The target is thioredoxin from Betaproteobacteria.

Target sequence: MPPSPRPFSVICLCAEWCPTCREYQFVFRQVGQAFPNLRFRWLDIEIDTEAVGDLDIENFPTLLIHRESSVLFYGVMRPMTENLVRLLEHISGFSTAECHDYIRASSMHRQWQTSPEIRHLVELISRDDK

Starting nanobody, numbered sequentially along the chain: QVQLQESGGGLVQAGGSLRLSCAASGSIFGDSLFGWYRQAPGKEREFVAGINSRRGAAYADSVKGRFTISRDNAKNTVYLQMNSLKPEDTAVYYCAVSDFDRTRYGLIVVGGNEYWGQGTQVTVSS

Predicted starting complex, target first:
Amino acid sequence: MPPSPRPFSVICLCAEWCPTCREYQFVFRQVGQAFPNLRFRWLDIEIDTEAVGDLDIENFPTLLIHRESSVLFYGVMRPMTENLVRLLEHISGFSTAECHDYIRASSMHRQWQTSPEIRHLVELISRDDK
Amino acid sequence: QVQLQESGGGLVQAGGSLRLSCAASGSIFGDSLFGWYRQAPGKEREFVAGINSRRGAAYADSVKGRFTISRDNAKNTVYLQMNSLKPEDTAVYYCAVSDFDRTRYGLIVVGGNEYWGQGTQVTVSS
Repeated sequence: MPPSPRPFSVICLCAEWCPTCREYQFVFRQVGQAFPNLRFRWLDIEIDTEAVGDLDIENFPTLLIHRESSVLFYGVMRPMTENLVRLLEHISGFSTAECHDYIRASSMHRQWQTSPEIRHLVELISRDDK
Repeated sequence: QVQLQESGGGLVQAGGSLRLSCAASGSIFGDSLFGWYRQAPGKEREFVAGINSRRGAAYADSVKGRFTISRDNAKNTVYLQMNSLKPEDTAVYYCAVSDFDRTRYGLIVVGGNEYWGQGTQVTVSS
């Protein structure tokens, strides 16, 4: 049988010393249970330094959502369950063509595709997920 | 398999205190997340407090300043100290633990094991 297609990957970038991060971990887990077809990954910026690399993370929580090489979201997420759920409901059903259009929809979305720091993280995670 | 057993519930007057315990039997792996949840009749289960393996704690807004979570990793036991109790704290309190899968790059927070206790009743009278 052919391998299953890769799901959308939802990555949270956080730090243990941040109280908002400690609270958000429970939110992130809860949302993950509601989207079992998606991969939910938690990176600590001081532990997972190889993957985080040179990313400039100013605020927490910061999310990165990708499918294969396409970055669908990168930015600070307000730490409420509804915000992540609504985003995932919107993008998790995208076809390949819809993803392609979405990642080119604005200059900000296009910048996510070409940022070397974001590319580094996505490349490492994509290999680990395979 | 992990089994969780809550204890310490009971009847208390408003303004009183209770201390809940959650004892885990079995093996709990490194990056574990313990949580206390509660469910009042006719309502959905809600998060109360949680604590990670490094003792980082999180609280629901409704209990901040009144409840304190702690854990004893040697005994695999988590405690919830509940002070200044109110009638709206009346619920069945459940303990849960999640084991996260550690990968080379971070923790996978879905697909790991999750275990729940049977619950302990807390009743706060006016």

All structures here are computed models, and the binding outcomes are predictions drawn from them rather than measurements.

## Variant 1: L33V/V109I

The predicted affinity conferred by L33V/V109I trails that of the current lead, the starting nanobody. In CDR1, Leu33 lies against target helix residues Gln25 and Phe26, while the shorter valine reaches only Phe26. In CDR3, Ile109 keeps valine's backbone pairing with target Phe40 but loses the packing on Phe28 and a backbone hydrogen bond to Arg29. Binder Val110 also comes away from the target. Either change could be responsible, and neither is kept.

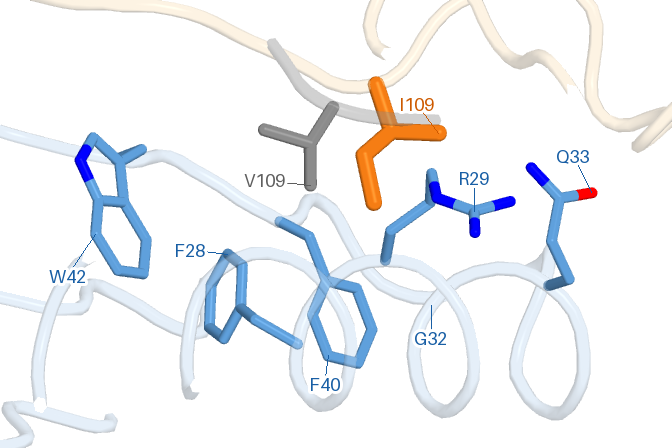
V109I near target Phe28, Arg29 and Phe40, with the old side chain in gray, the new one in orange and target residues in blue. The close-ups each come from a single predicted structure, whose polar contacts are dashed; only those that persist from model to model count as bonds in the text.

## Variant 2: L33M

The modeled complex suggests that L33M, versus the current lead, leaves binding essentially unchanged. Methionine covers target Gln25 and Phe26 as leucine does, so a flexible hydrophobic chain seems an adequate substitute. Binder Asn52 gains a hydrogen bond to Gln25, while binder Ser98 and Phe100 each lose some packing. Leu33 stays.

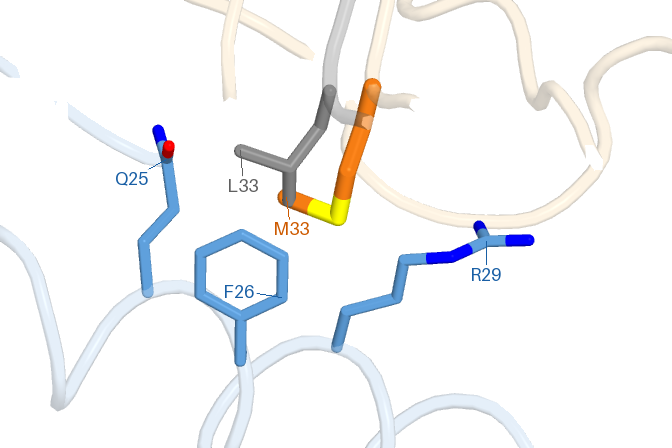
L33M beside target Gln25, Phe26 and Arg29.

## Variant 3: L33D/L107A

Bearing L33D/L107A, the binder is predicted to hold the target less strongly than the current lead does. Asp33 hardly reaches target Gln25 and Phe26, and a carboxylate is a poor partner for an aromatic face. In CDR3, Ala107 preserves the backbone hydrogen bond with target strand residue Trp42 but gives up leucine's packing against it. Both changes remove hydrophobic contact, so their shares of the loss cannot be separated. Both are dropped.

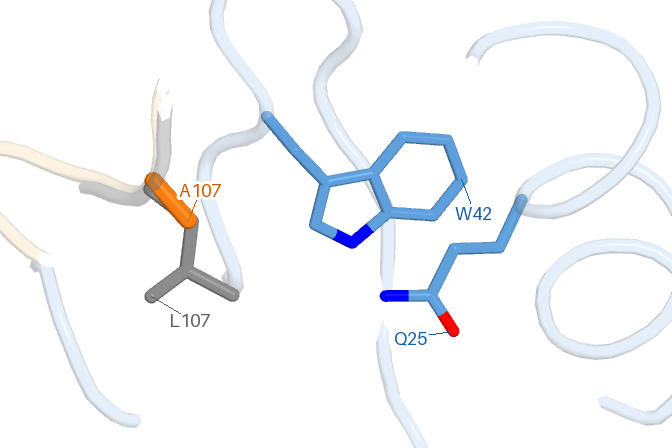
L107A with target Trp42 and Gln25.

## Variant 4: L33I

L33I is predicted to impair binding relative to the current lead. Isoleucine still meets target Gln25 and Phe26, so its own contacts do not explain the result. Nearby, binder Val109 picks up target Gly32 as binder Val110 leaves Gly32 and Phe40. Since leucine and methionine both serve, branching close to the backbone may fit position 33 poorly. Leu33 is retained.

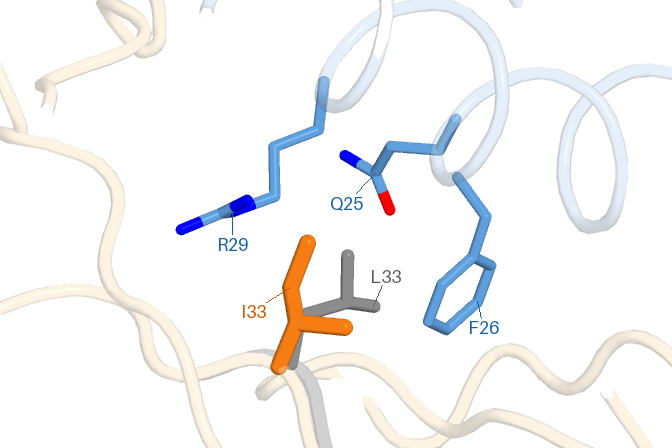
L33I beside target Gln25, Phe26 and Arg29.

## Variant 5: Y105L

If Y105L is tested, it is expected to come out ahead of the current lead. Tyr105 in CDR3 sits among target helix residues Glu50, Ala51, Leu124, Ile125 and Asp128 and hydrogen bonds to Glu50. Leucine gives up that bond and the Ala51 contact but keeps the remaining packing and the backbone bond to target Arg41. This partly hydrophobic patch may prefer a fully nonpolar side chain.

Binder Leu33 and Asp99 also gain contacts with target Arg29. Binder Val110 loses its packing here too, so that loss alone need not be harmful. Y105L is carried forward.

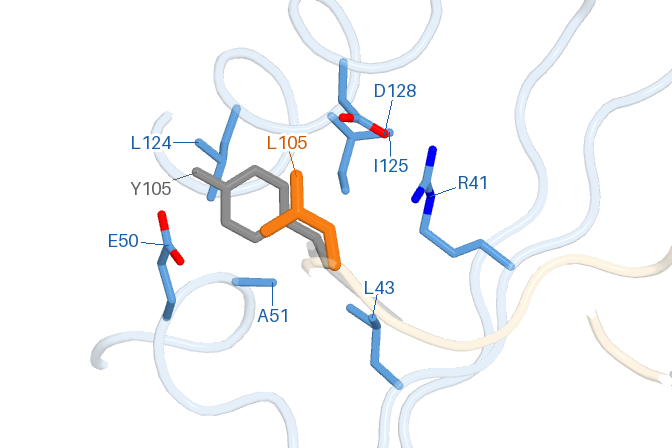
Y105L among target Glu50, Ala51, Leu124, Ile125 and Asp128.

## Variant 6: L105F

The computed affinity conferred by L105F about equals that of the current lead. Phenylalanine keeps leucine's contacts and adds target Ala51. The patch therefore appears to have room for a ring, which points to tyrosine's hydroxyl as the earlier drawback. Its hydrogen bond may not have repaid the cost of shedding water. Leu105 stays.

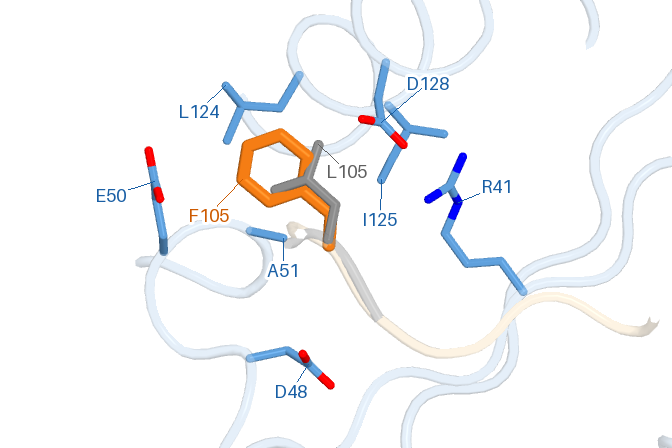
L105F among target Glu50, Ala51, Leu124, Ile125 and Asp128.

## Variant 7: N113G

The modeled complex suggests that N113G makes no real difference to binding against the current lead. Asn113 in CDR3 only grazes target Arg29, while glycine forms a backbone hydrogen bond to it. The added flexibility of glycine could offset that bond, or the bond may simply be worth little. The change is not adopted.

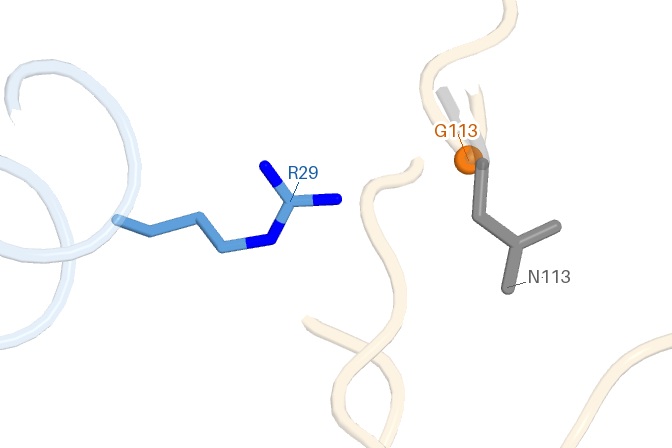
N113G next to target Arg29.

## Variant 8: G106H

With G106H, the binder is expected to bind far less strongly than the current lead. Gly106 in CDR3 makes a backbone hydrogen bond to target loop residue Asp48, which histidine scarcely contacts. Neighboring binder Leu105 loses its backbone bond to target Arg41 as well.

Glycine probably allows a close approach or a backbone turn that a bulky side chain disrupts. New interactions elsewhere, including a salt bridge from binder Arg54 to target Glu16, do not compensate. Gly106 is retained.

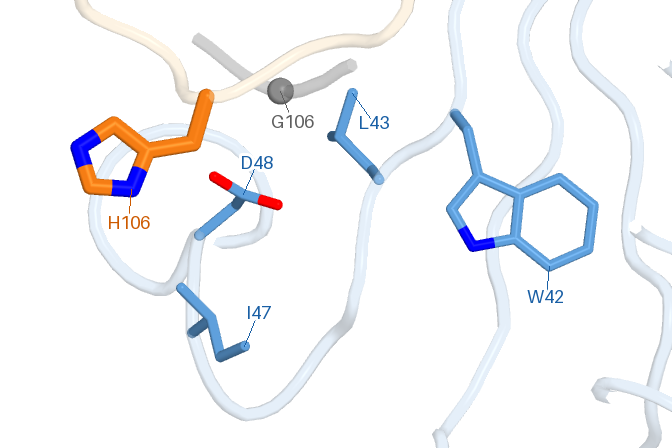
G106H near target Trp42, Leu43, Ile47 and Asp48.

## Variant 9: D99Q/E114I

D99Q/E114I is predicted to improve binding over the current lead. Both positions are in CDR3, and Gln99 keeps aspartate's backbone bond to target Arg29. Glu114, which paired with Arg29 in the starting model, now only brushes target Gln33. Isoleucine instead packs against target Gln30 and Gln33 and bonds to Gln33 through its backbone, while binder framework residue Tyr37 gains a hydrogen bond to Gln30.

The new packing is a plausible source of the gain, but the pair also removes two negative charges, and neither change is isolated. Both are carried forward.

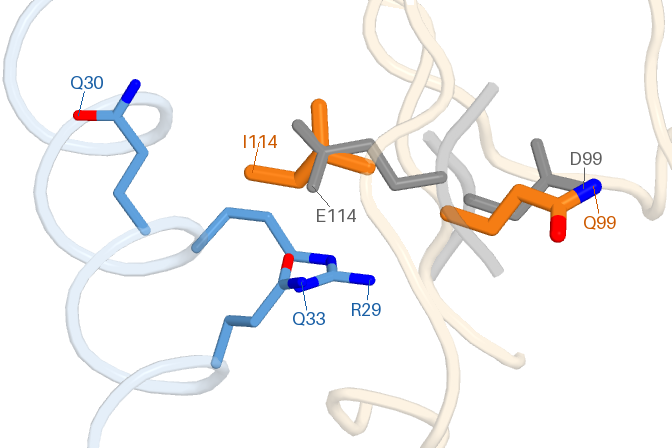
D99Q/E114I with target Arg29, Gln30 and Gln33.

## Variant 10: I114L

In a test, I114L would be expected to fall behind the current lead. Leucine loses isoleucine's packing on target Gln30 and Gln33 and the backbone bond to Gln33. Hydrogen bonds from binder Tyr37 to Gln30 and binder Gln99 to target Arg29 also disappear. The two side chains are isomers, so shape seems to matter here beyond hydrophobicity. Ile114 stays.

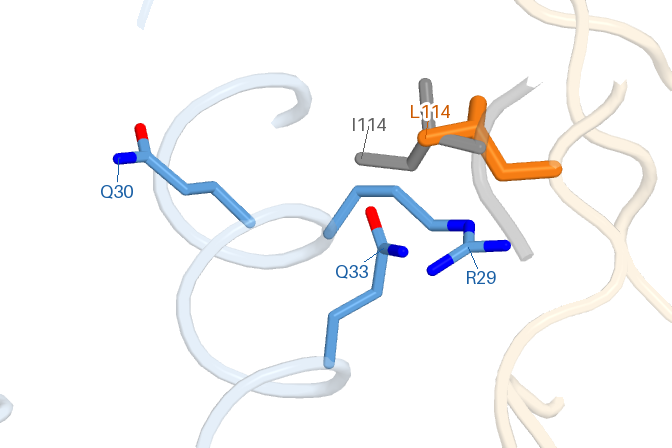
I114L with target Arg29, Gln30 and Gln33.

## Variant 11: V109I

The predicted affinity conferred by V109I roughly matches that of the current lead. Both side chains rest on target Arg29 and Phe40 and keep the backbone pairing with Phe40, so the extra carbon finds no new partner. This casts suspicion on L33V in variant 1, although the surrounding sequence has since changed. Val109 is kept.

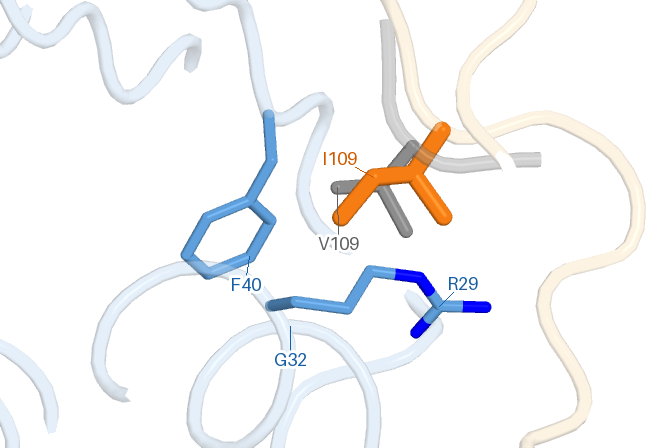
V109I beside target Arg29, Gly32 and Phe40.

## Variant 12: I108A

The modeled complex suggests that I108A binds about as well as the current lead. Ile108 in CDR3 lies across target strand residues Arg39 and Arg41, and alanine gives up that packing with no other contacts shifting. Packing against these long, flexible, charged side chains apparently contributes little. With no gain, Ile108 remains.

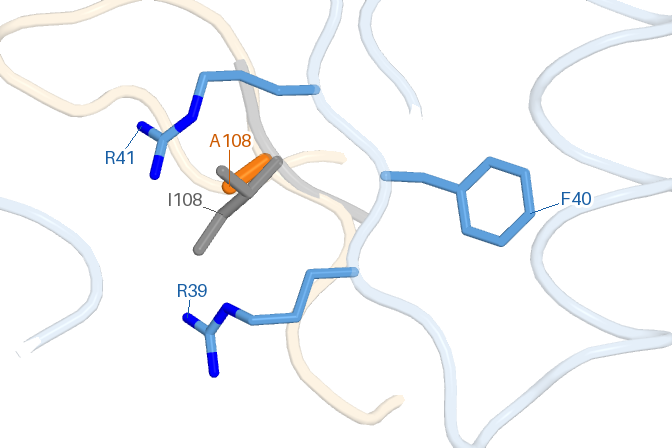
I108A over target Arg39, Phe40 and Arg41.

## Variant 13: G56E/F100L

Carrying G56E/F100L, the binder is predicted to bind much more weakly than the current lead. In CDR2, Gly56 has only slight contact with the target, whereas glutamate presses against target Glu16, bringing like charges together. In CDR3, Leu100 loses the packing that phenylalanine makes on target Gln25 and Arg29. Repulsion, lost packing or both could account for the drop. Neither change is kept.

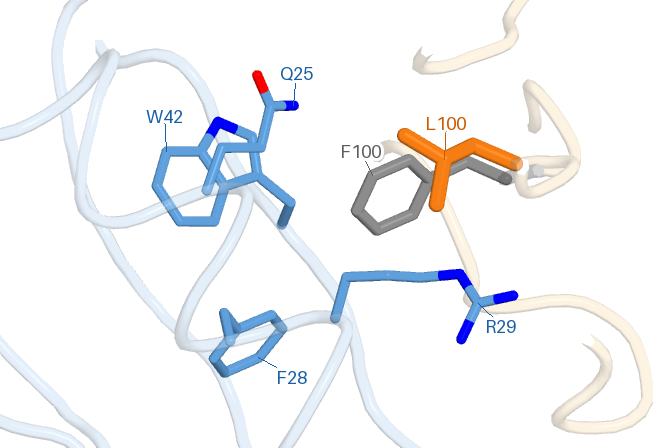
F100L near target Gln25, Phe28, Arg29 and Trp42.

## Variant 14: G111P

G111P is predicted to strengthen binding relative to the current lead. Gly111 in CDR3 has no stable partner, while proline packs against target loop residue Pro36. Its ring also restricts the backbone and may help hold CDR3 in its bound shape.

Binder Val109 regains target Phe28, binder Ala58 regains target Phe26, and binder Tyr37 shifts its hydrogen bond from target Gln30 to Arg29. Binder Asn52 and Gln99 each lose a hydrogen bond. G111P is carried forward.

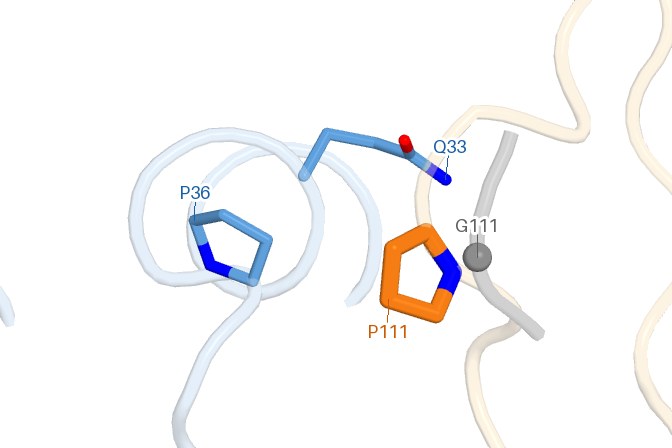
G111P near target Gln33 and Pro36.

## Variant 15: F100Y

If F100Y is tested, it is expected to finish about level with the current lead. Phenylalanine packs on target Gln25, while tyrosine only skims Gln25 and Arg29, and its hydroxyl gains no bond to the target. Binder Asn52 recovers its hydrogen bond to Gln25, which may balance the looser packing. Phe100 stays.

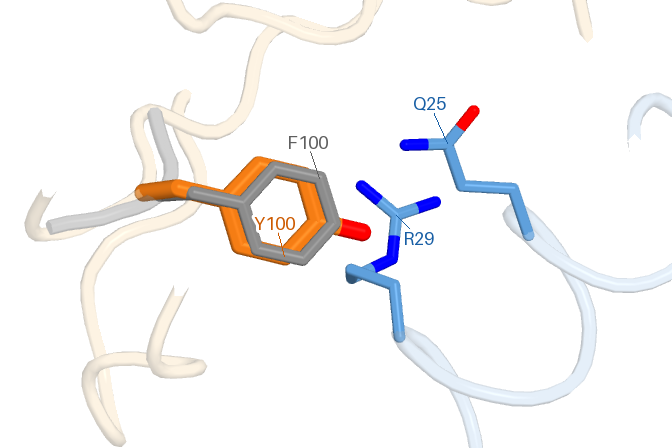
F100Y beside target Gln25 and Arg29.

## Variant 16: I51L/G112L

The predicted affinity conferred by I51L/G112L falls far below that of the current lead. The variant yields no reliable bound arrangement, so its contacts cannot be read. In the current lead, Ile51 in CDR2 is barely in reach of target Phe26, and Gly112 in CDR3 makes a backbone hydrogen bond to target Gln33. Leucine at 112 might crowd that helix, but a disturbance from position 51 is also possible. Both changes are discarded.

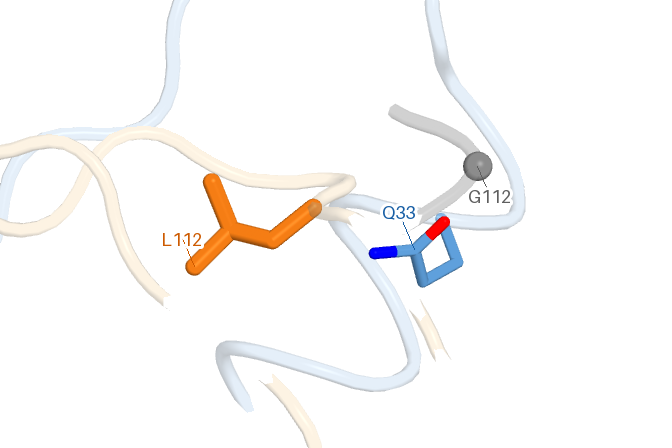
G112L near target Gln33, with the variant laid onto the earlier design's pose.

## What the predictions favor

The best design is variant 14, which carries D99Q/Y105L/G111P/E114I. It has a confidently modeled interface and is predicted to bind far better than the starting nanobody.

Final sequence: QVQLQESGGGLVQAGGSLRLSCAASGSIFGDSLFGWYRQAPGKEREFVAGINSRRGAAYADSVKGRFTISRDNAKNTVYLQMNSLKPEDTAVYYCAVSQFDRTRLGLIVVPGNIYWGQGTQVTVSS

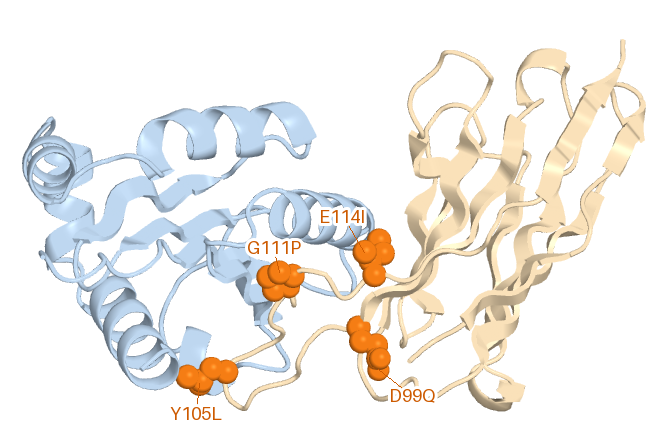
The whole final complex, with the target in pale blue, the binder in pale orange and side chains that differ from the start as orange spheres.

The models favor a CDR3 that pairs its backbone with the target strand, through binder Leu107 to Trp42 and binder Val109 to Phe40. Around that pairing they favor leucine or phenylalanine at 105 against target Leu124 and Ile125, glycine at 106 beside target Asp48, and proline at 111 against target Pro36. Position 109 accepts valine or isoleucine, and positions 108 and 113 tolerate smaller residues.

Along the target helix bearing Gln25, Phe26 and Arg29, the predictions favor leucine or methionine at binder position 33 and accept either phenylalanine or tyrosine at 100. Isoleucine is preferred to leucine at 114, though its packing does not persist in the final model. Salt bridges from binder Lys64, Arg102 and Arg104 to target Glu23, Asp48 and Glu50 appear in both the starting and final models, but no variant tests them.

The predictions argue against isoleucine at 33, tyrosine at 105 and a bulky residue at 106. On the weaker evidence of paired changes, they also discourage valine or aspartate at 33, trimming Leu107, leucine at 51, 100 or 112, and an acidic side chain facing target Glu16.